Refining an antibody Fv against an archaeal signal recognition particle protein

An asparagine on a loop just past a helix stands out in this site on the signal recognition particle 19 kDa protein of Candidatus Bathyarchaeota archaeon. Both chains of the starting antibody Fv form hydrogen bonds with it.

Target sequence: MRRRDEIVLWPAYFDLTKTRSQGRRVPKKLAKANPSVDDIAKALQSLNVPHRIVPDAAYPRIPYERKGMILVKKVMPKNKFIKEVAAKIESSRSISGARKT

Starting design: VH: QVQLVQSGAEVKKPGASVKVSCKASGYTSTYDNVHWVRQAPGQGLEWMGTIALSDGSTNYAQKFQGRVSMTRDTSTSTVYMELSSLRYEDTAVYYCARTVLLVIGGNELEYGSYLDYWGQGTLVTVSS VL: QSVLTQPASVSGSPGQSITISCTGTSSDKVNLNLVSWYQQHPGKAPKLMIYEVSKRPSGVSSRFSGSKSGNTASLTISGLQAEDEADYYCFSLLGGGVMVFGGGTKLTVL

The predicted pose of the binder on its target:
């Protein structure tokens, strides 16, 4: 399933409702409550980054939550990439909020 | 399978705007990105920008920032590229291009960043 | 100026192999792991030949192959044919959602 040149993005990485020990990997101001693989995928599409969606995959730290995962070809160091994706998720949330027509 | 049909050739004066359409037929998906690429006579390919069909978000090449606007109409499977404040050097063939979502291994989906379907091109001539 | 540099032209005789290079100006700004290659005949839209360095779409001849070493991606055409005479472009991600084409290479079949 996962290829050698891919990294995994879990929804928990971006989840405002999680602590860092629970798997969040960005500051709370870049996080979203209960993010989905769809939120991550839209950010990746906006960034023109190839990715694969594996629905219903279970995050190892929370194995009873089957929220899926995203596999992404490694294009930069993982920690830097996670922040870039988080920033794009936050930007999209602002654009698609109550002002969306 | 997927066909991209663009609007017809246009002749515009300097300072005007042009809006080129790109309509998809055949299998289509709201997960695809649509790119706009132009080519001036005798020149190479120039990437102008991308619109994501899922939410309408855009990225533009710095050169076109402020002059280009890309929009979508998902009900007609059509995207638009509008270039304003036209100059003589904007004379070019304008292409739309997109990737297609691939289903791999059961319920896995793959999104690419390559351009495997191209429209026929739209010649825009800027002339006084 | 393009951040992806290609030779302006290359030539070969029928039956030979030729290679077209695509070199990034900075490895920090361009990820050649995503490079794709496009063939364009005069008056026609480009056609995808190679994606993600070395993958070949269905319907593209196995005479076309791609590779990467260091900061250079390469398109190789073996068994050169007259129909291969065209312009060739590399294309990849710069980051932040921005994409870029190389300057293009005219292939002449002698």
């Amino acid at each position: 399933m996962r290829r050698r040149d891919e990294i995994v993005l879990w929804p928990a990485y971006f989840d405002l409702t999680k602590t860092r020990s629970q798997g969040r990997r960005v500051p709370k101001k870049l996080a979203k409550a209960n993010p989905s693989v769809d939120d991550i995928a839209k950010a990746l599409q906006s960034l023109n980054v190839p990715h694969r969606i594996v629905p219903d995959a279970a995050y190892p730290r929370i194995p009873y939550e089957r929220k899926g995962m995203i596999l992404v070809k490694k294009v930069m160091p993982k920690n830097k990439f996670i922040k870039e994706v988080a920033a794009k998720i936050e930007s999209s949330r602002s654009i698609s909020g109550a002002r969306k027509t | 399978q997927v066909q991209l049909v663009q609007s017809g050739a246009e002749v515009k004066k300097p300072g005007a705007s042009v809006k080129v359409s790109c309509k998809a037929s055949g299998y289509t998906s709201t997960y695809d990105n649509v790119h706009w690429v132009r080519q001036a006579p005798g020149q190479g390919l120039e990437w102008m920008g991308t619109i994501a069909l899922s939410d309408g978000s855009t990225n533009y090449a710095q050169k076109f920032q402020g002059r280009v606007s890309m929009t979508r109409d998902t009900s007609t499977s059509t995207v638009y590229m509008e270039l304003s404040s036209l100059r003589y050097e904007d004379t070019a063939v304008y292409y739309c291009a997109r990737t297609v979502l691939l289903v791999i291994g059961g319920n896995e989906l793959e999104y690419g960043s390559y351009l495997d379907y191209w429209g026929q091109g739209t010649l825009v001539t800027v002339s006084s | 100026q393009s951040v992806l540099t290609q030779p302006a032209s290359v030539s070969g005789s029928p039956g030979q192999s030729i290679t077209i290079s695509c070199t990034g100006t900075s490895s920090d700004k361009v990820n050649l792991n995503l490079v794709s290659w496009y063939q364009q005949h005069p008056g026609k839209a480009p056609k995808l030949m190679i994606y993600e360095v070395s993958k070949r779409p269905s319907g593209v001849s196995s005479r076309f192959s791609g590779s990467k070493s260091g900061n250079t991606a390469s398109l190789t055409i073996s068994g050169l044919q007259a129909e291969d005479e065209a312009d060739y472009y590399c294309f990849s991600l710069l980051g932040g959602g921005v994409m870029v084409f190389g300057g293009g290479t005219k292939l002449t079949v002698l």

That asparagine is Asn48. Antibody residues are marked VH or VL and numbered sequentially along each chain, and unmarked residues belong to the target. All structures and binding outcomes here are computed, and none has been checked by experiment. Each candidate is built on the best design so far, the incumbent, and compared with it.

The first candidate changes VH leucine 109 to phenylalanine and VL leucine 34 to aspartate. The former, in CDR-H3, pairs its backbone with that of Ile53, while the latter, in CDR-L1, rests against Pro50, Lys73 and Val75. The pair is predicted to be neutral. The backbone bond survives, as it needs no particular side chain, but the aspartate keeps only Pro50. New contacts from VL Leu93 to Asn48 and Val49 may offset losses here and in CDR-H3.

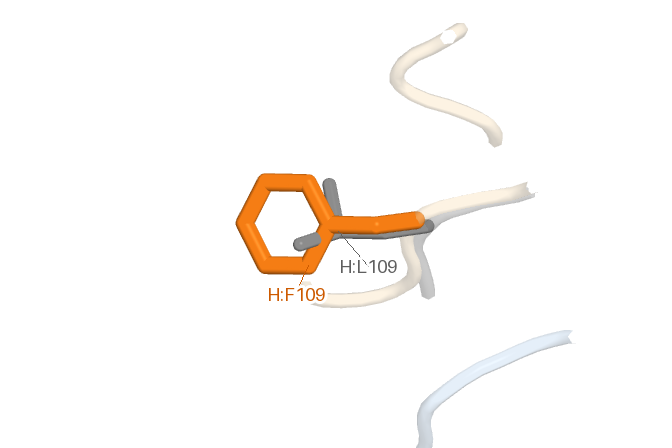
VH leucine 109 to phenylalanine, with the old side chain gray and the new one orange; target residues, blue in close-ups, are too distant to appear. Here and below, any dashes link polar atoms that lie close in one sampled model; some don't hold up in repeat predictions, and the text doesn't count them.

The next changes VH tyrosine 31 to histidine in CDR-H1 and VL glycine 97 to lysine in CDR-L3. The original backbones hydrogen-bond to Gln45 and Asn48, respectively. Predicted affinity is far lower. The model cannot place this antibody reliably, so no contacts explain the drop. A lysine may fit poorly where glycine approaches Asn48, but neither substitution is tested alone.

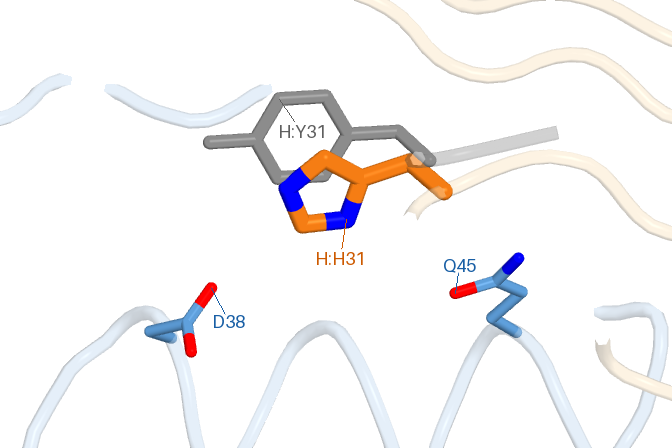
VH tyrosine 31 to histidine, with target Asp38 and Gln45.

VH threonine 50 to asparagine alters a CDR-H2 residue that both leans on Asn48 and hydrogen-bonds to it. By the model, binding is about as likely as before. The asparagine keeps the hydrogen bond without the packing, which suggests that the polar contact is enough here.

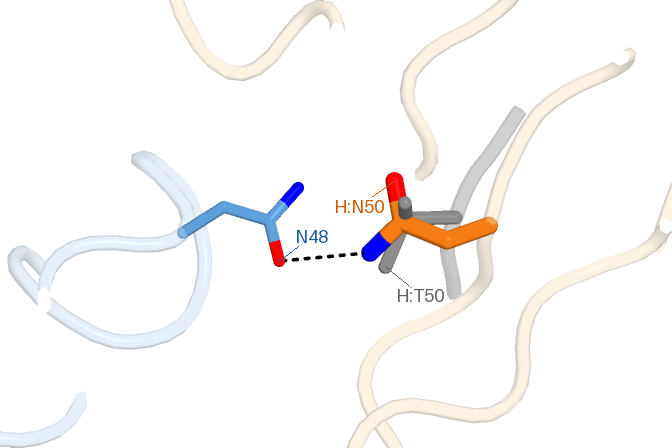
VH threonine 50 to asparagine, beside target Asn48.

Another candidate combines VH glycine 112 to alanine with VL glutamate 52 to arginine. The glycine grazes Pro50, and the glutamate, in CDR-L2, forms a salt bridge with Lys73. This combination is expected to hurt. The alanine still only grazes Pro50, whereas the arginine puts positive charge near Arg3 and Lys73, and VL Asn31 loses its bond to the Val75 backbone. Trading attraction for repulsion is the likeliest cause, though the alanine could contribute.

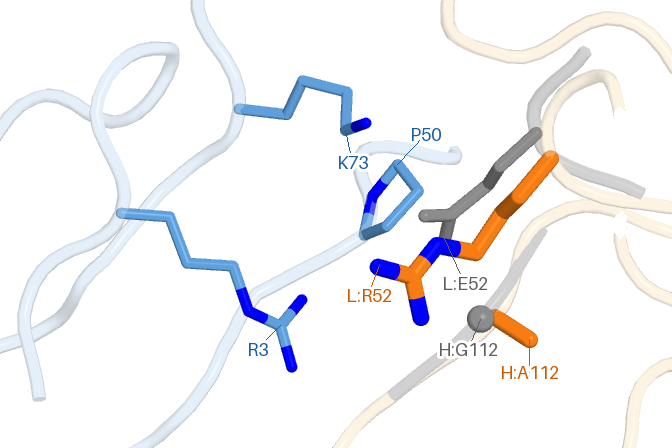
VL glutamate 52 to arginine and VH glycine 112 to alanine, with target Arg3, Pro50 and Lys73.

Next, VH tyrosine 31 to arginine accompanies VL asparagine 31 to glycine. The tyrosine bonds to Gln45 through its backbone, and the asparagine touches Val75 and bonds to that residue's main chain. Predicted affinity hardly moves. The arginine retains the Gln45 bond and adds a salt bridge to Asp38, while the glycine makes no lasting contact. A gain and a loss may be cancelling.

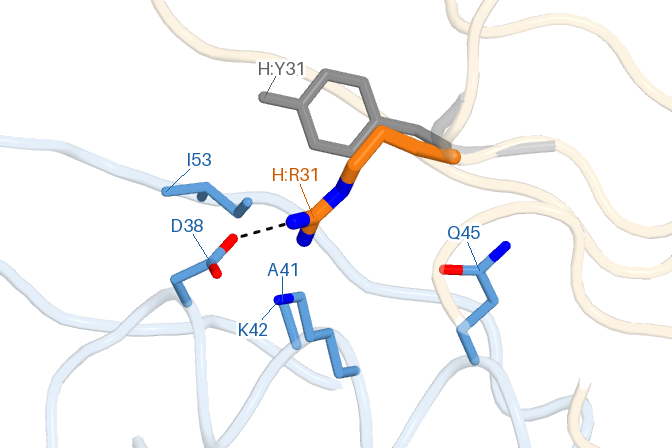
VH tyrosine 31 to arginine, with target Asp38, Lys42 and Gln45.

VH tyrosine 31 to alanine removes the ring from that same partner of Gln45. The substitution is predicted to be neutral, so the starting design remains the incumbent. The backbone bond persists, although VH Asn107 slips off Pro50's downstream neighbor Pro55. The ring apparently contributes little in this setting.

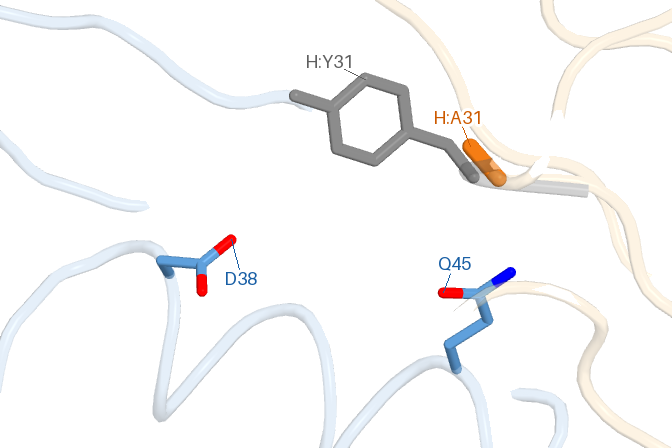
VH tyrosine 31 to alanine, near target Asp38 and Gln45.

VH serine 113 to asparagine replaces a CDR-H3 residue lying against Pro50. The candidate is more likely to bind, by the model, and becomes the incumbent. The asparagine keeps Pro50 and adds a hydrogen bond to the Asn48 backbone, while VL Leu93 also meets Asn48. The longer polar side chain probably spans a gap that serine does not.

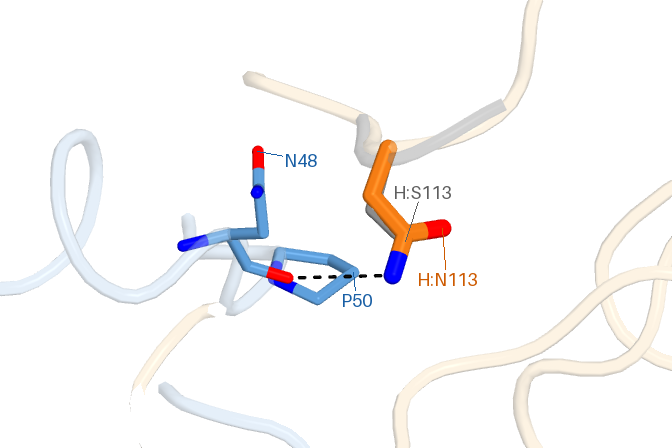
VH serine 113 to asparagine, with target Asn48 and Pro50.

On this background come VH tyrosine 111 to leucine and VH asparagine 113 to threonine. The tyrosine pairs with the His51 backbone and lies against His51 and Ile53, and the asparagine holds Asn48 and Pro50. Together they are predicted to be deleterious. Yet the threonine keeps both contacts, and the leucine keeps His51 while exchanging Ile53 for Gln45. A backbone bond from VL Gly96 to Glu84 disappears, but the contacts offer no clear explanation.

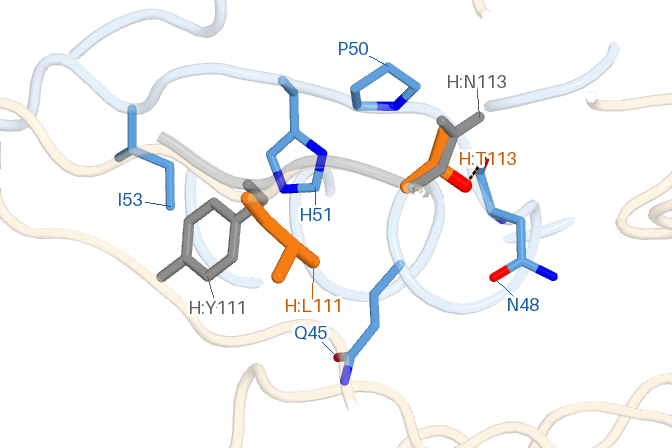
VH tyrosine 111 to leucine and VH asparagine 113 to threonine, with target Gln45, Asn48, Pro50, His51 and Ile53.

A further candidate changes VH threonine 30 to aspartate, at the fringe of Gln45, and VH tyrosine 111 to lysine, removing the ring beside His51 and Ile53. It is expected neither to help nor to hurt. The aspartate stays peripheral, the lysine preserves both the backbone bond and the packing at His51, and VH Leu109 now covers Ile53. An aromatic ring therefore seems dispensable at VH position 111.

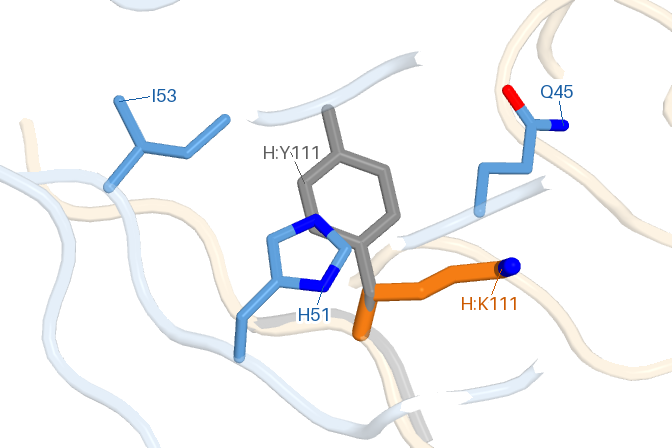
VH tyrosine 111 to lysine, with target Gln45, His51 and Ile53.

VH glutamate 110 to tyrosine is then paired with VH asparagine 113 to serine. In the incumbent, the glutamate forms a salt bridge with Arg3 and touches Arg52, while the asparagine bonds to the Asn48 backbone. Predicted affinity is lower. Both new residues touch only Pro50, and VL Leu93 leaves Asn48. Restoring serine undoes the earlier gain and could explain the decline by itself, so the cost of losing the salt bridge is uncertain.

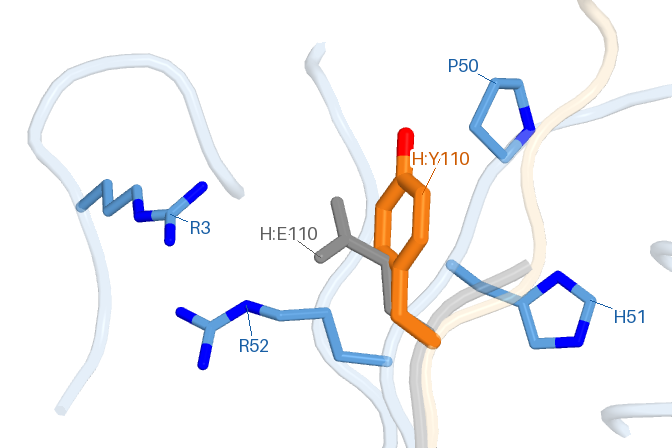
VH glutamate 110 to tyrosine, with target Arg3, Pro50, His51 and Arg52.

The following candidate carries VH asparagine 33 to tryptophan and VH leucine 53 to valine. The asparagine, in CDR-H1, hydrogen-bonds to Asn48 and to both backbone and side chain of Gln45, which the CDR-H2 leucine merely brushes. The model finds this design less likely to bind. The tryptophan lies against Gln45 and Ser46 and bonds to Gln45, but the bonds to its backbone and to Asn48 vanish, and the valine has no stable partner. VH Thr50 also loses Asn48, and VH Tyr31 its bond to Gln45. The bulky indole plausibly disrupts a closely fitted polar network.

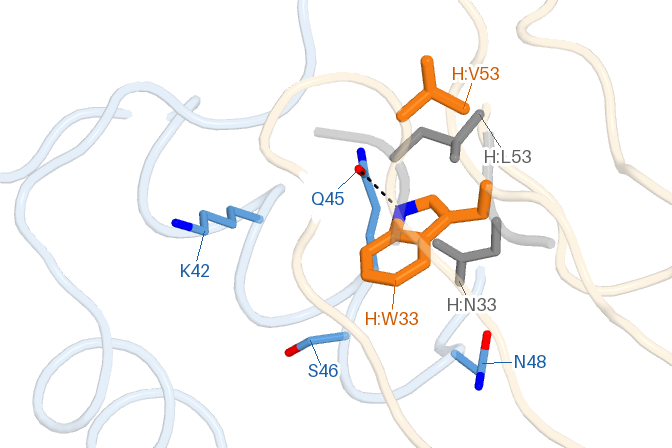
VH asparagine 33 to tryptophan and VH leucine 53 to valine, with target Lys42, Gln45, Ser46 and Asn48.

Two earlier substitutions now meet: VH tyrosine 31 to arginine and VH tyrosine 111 to leucine. In the incumbent, the first tyrosine hydrogen-bonds to Asp38 and, through its backbone, to Gln45, and the second sits against His51 and Ile53. The pair is predicted to be beneficial, and both are carried forward. The arginine forms a salt bridge with Asp38, the leucine nestles against Gln45 and His51, and both keep their backbone bonds. VH Leu109 picks up Ile53. The charge pair is a plausible contributor, though neither substitution is isolated. The bond from VL Gly96 to Glu84 is lost here too, so that loss need not be decisive.

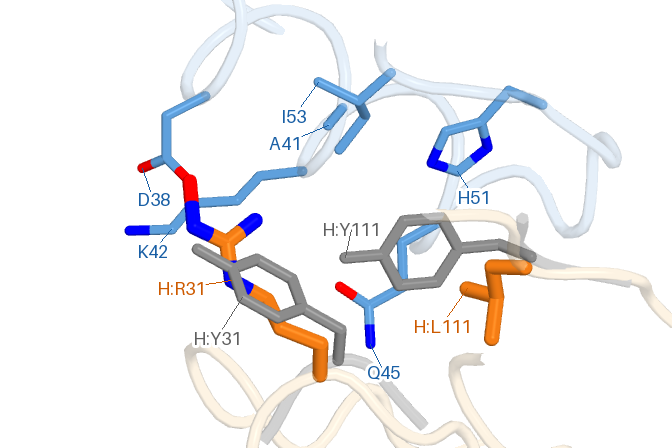
VH tyrosine 31 to arginine and VH tyrosine 111 to leucine, with target Asp38, Gln45, His51 and Ile53.

VH arginine 31 to threonine changes only the partner of Asp38. Predicted affinity falls. The threonine keeps the backbone bond to Gln45 but has no salt bridge, and contacts from VH Ser54 to Lys42 and VH Ile104 to Arg52 also lapse. This supports a real contribution from the arginine, perhaps masked earlier by the accompanying loss of VL Asn31.

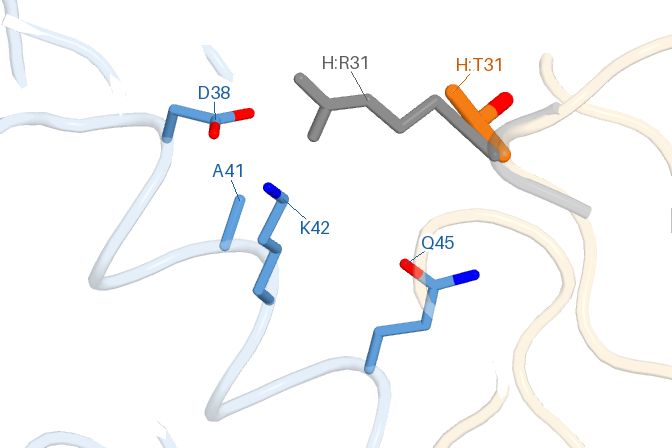
VH arginine 31 to threonine, with target Asp38, Ala41, Lys42 and Gln45.

Next come VH leucine 101 to alanine and VL glycine 96 to leucine. The CDR-H3 leucine has no consistent target contact, and the CDR-L3 glycine only skims Leu47 and Glu84. The combination is expected to help and becomes the incumbent. The alanine stays out of contact, while the new leucine settles against Leu47, Met76, Phe81 and Glu84. Hydrogen bonds appear from the VH Thr30 backbone to Gln45, from VH Ser57 to Ser46, and between the backbones of VL Gly97 and Leu47. Covering this largely hydrophobic patch is the likeliest explanation, although an indirect effect of the alanine remains possible.

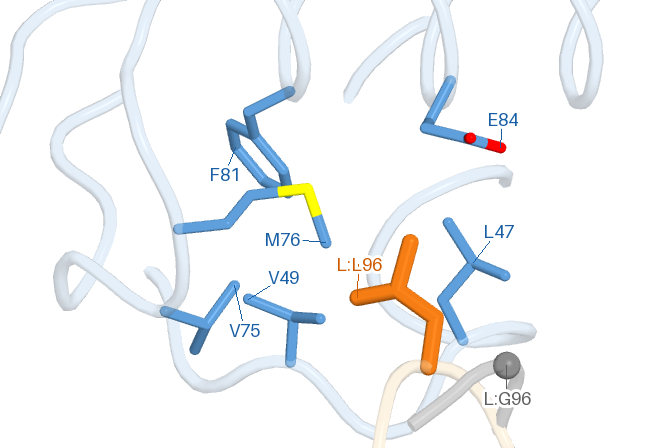
VL glycine 96 to leucine, with target Leu47, Met76, Phe81 and Glu84.

Another candidate changes VH asparagine 107 to threonine and VH leucine 109 to phenylalanine. The asparagine touches Pro55 and hydrogen-bonds to Asp56, and the leucine has both packing and a backbone bond with Ile53. Predicted affinity is essentially unchanged, and the incumbent stays. The phenylalanine reproduces the leucine's contacts, while the threonine just brushes Ile53 and Pro55, suggesting that the Asp56 bond matters little.

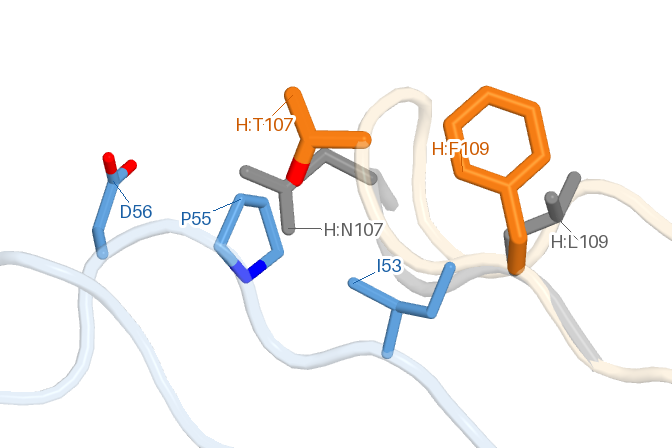
VH asparagine 107 to threonine and VH leucine 109 to phenylalanine, with target Ile53, Pro55 and Asp56.

The best design overall carries VH tyrosine 31 to arginine, VH leucine 101 to alanine, VH tyrosine 111 to leucine, VH serine 113 to asparagine and VL glycine 96 to leucine. Its predicted affinity is far higher than that of the starting design, and its interface is modelled with confidence.

Final design: VH: QVQLVQSGAEVKKPGASVKVSCKASGYTSTRDNVHWVRQAPGQGLEWMGTIALSDGSTNYAQKFQGRVSMTRDTSTSTVYMELSSLRYEDTAVYYCARTVALVIGGNELELGNYLDYWGQGTLVTVSS VL: QSVLTQPASVSGSPGQSITISCTGTSSDKVNLNLVSWYQQHPGKAPKLMIYEVSKRPSGVSSRFSGSKSGNTASLTISGLQAEDEADYYCFSLLGLGVMVFGGGTKLTVL

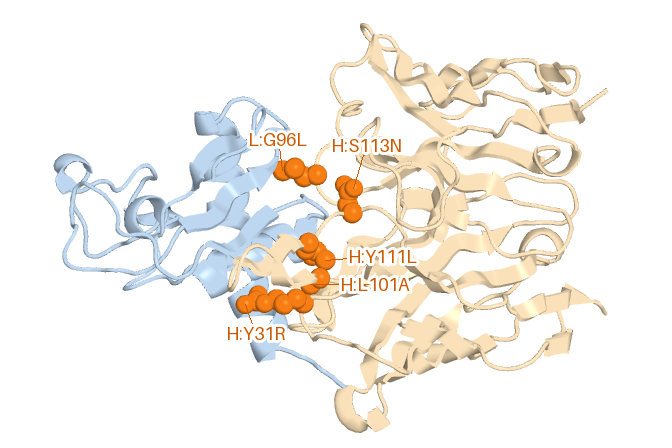
The whole final complex, with the target pale blue, the antibody pale orange and the substituted side chains as orange spheres.

Against this target, the predictions favor compact polar side chains around Gln45 and Asn48: asparagine at VH 33 and VH 113, and threonine or asparagine at VH 50. They favor complementary charges around that core, with arginine at VH 31 facing Asp38, glutamate at VL 52 facing Lys73 and, less certainly, glutamate at VH 110 facing Arg3. Leucine at VL 96 appears to suit the patch formed by Leu47, Met76 and Phe81. VH 109 and VH 111 hold the strand at Ile53 and His51 through backbone bonds that survive varied side chains.

The changes to avoid, all inferred from paired substitutions, are bulk at VH 33, positive charge near Arg3 and Lys73, and lysine in place of VL Gly97 together with histidine at VH 31.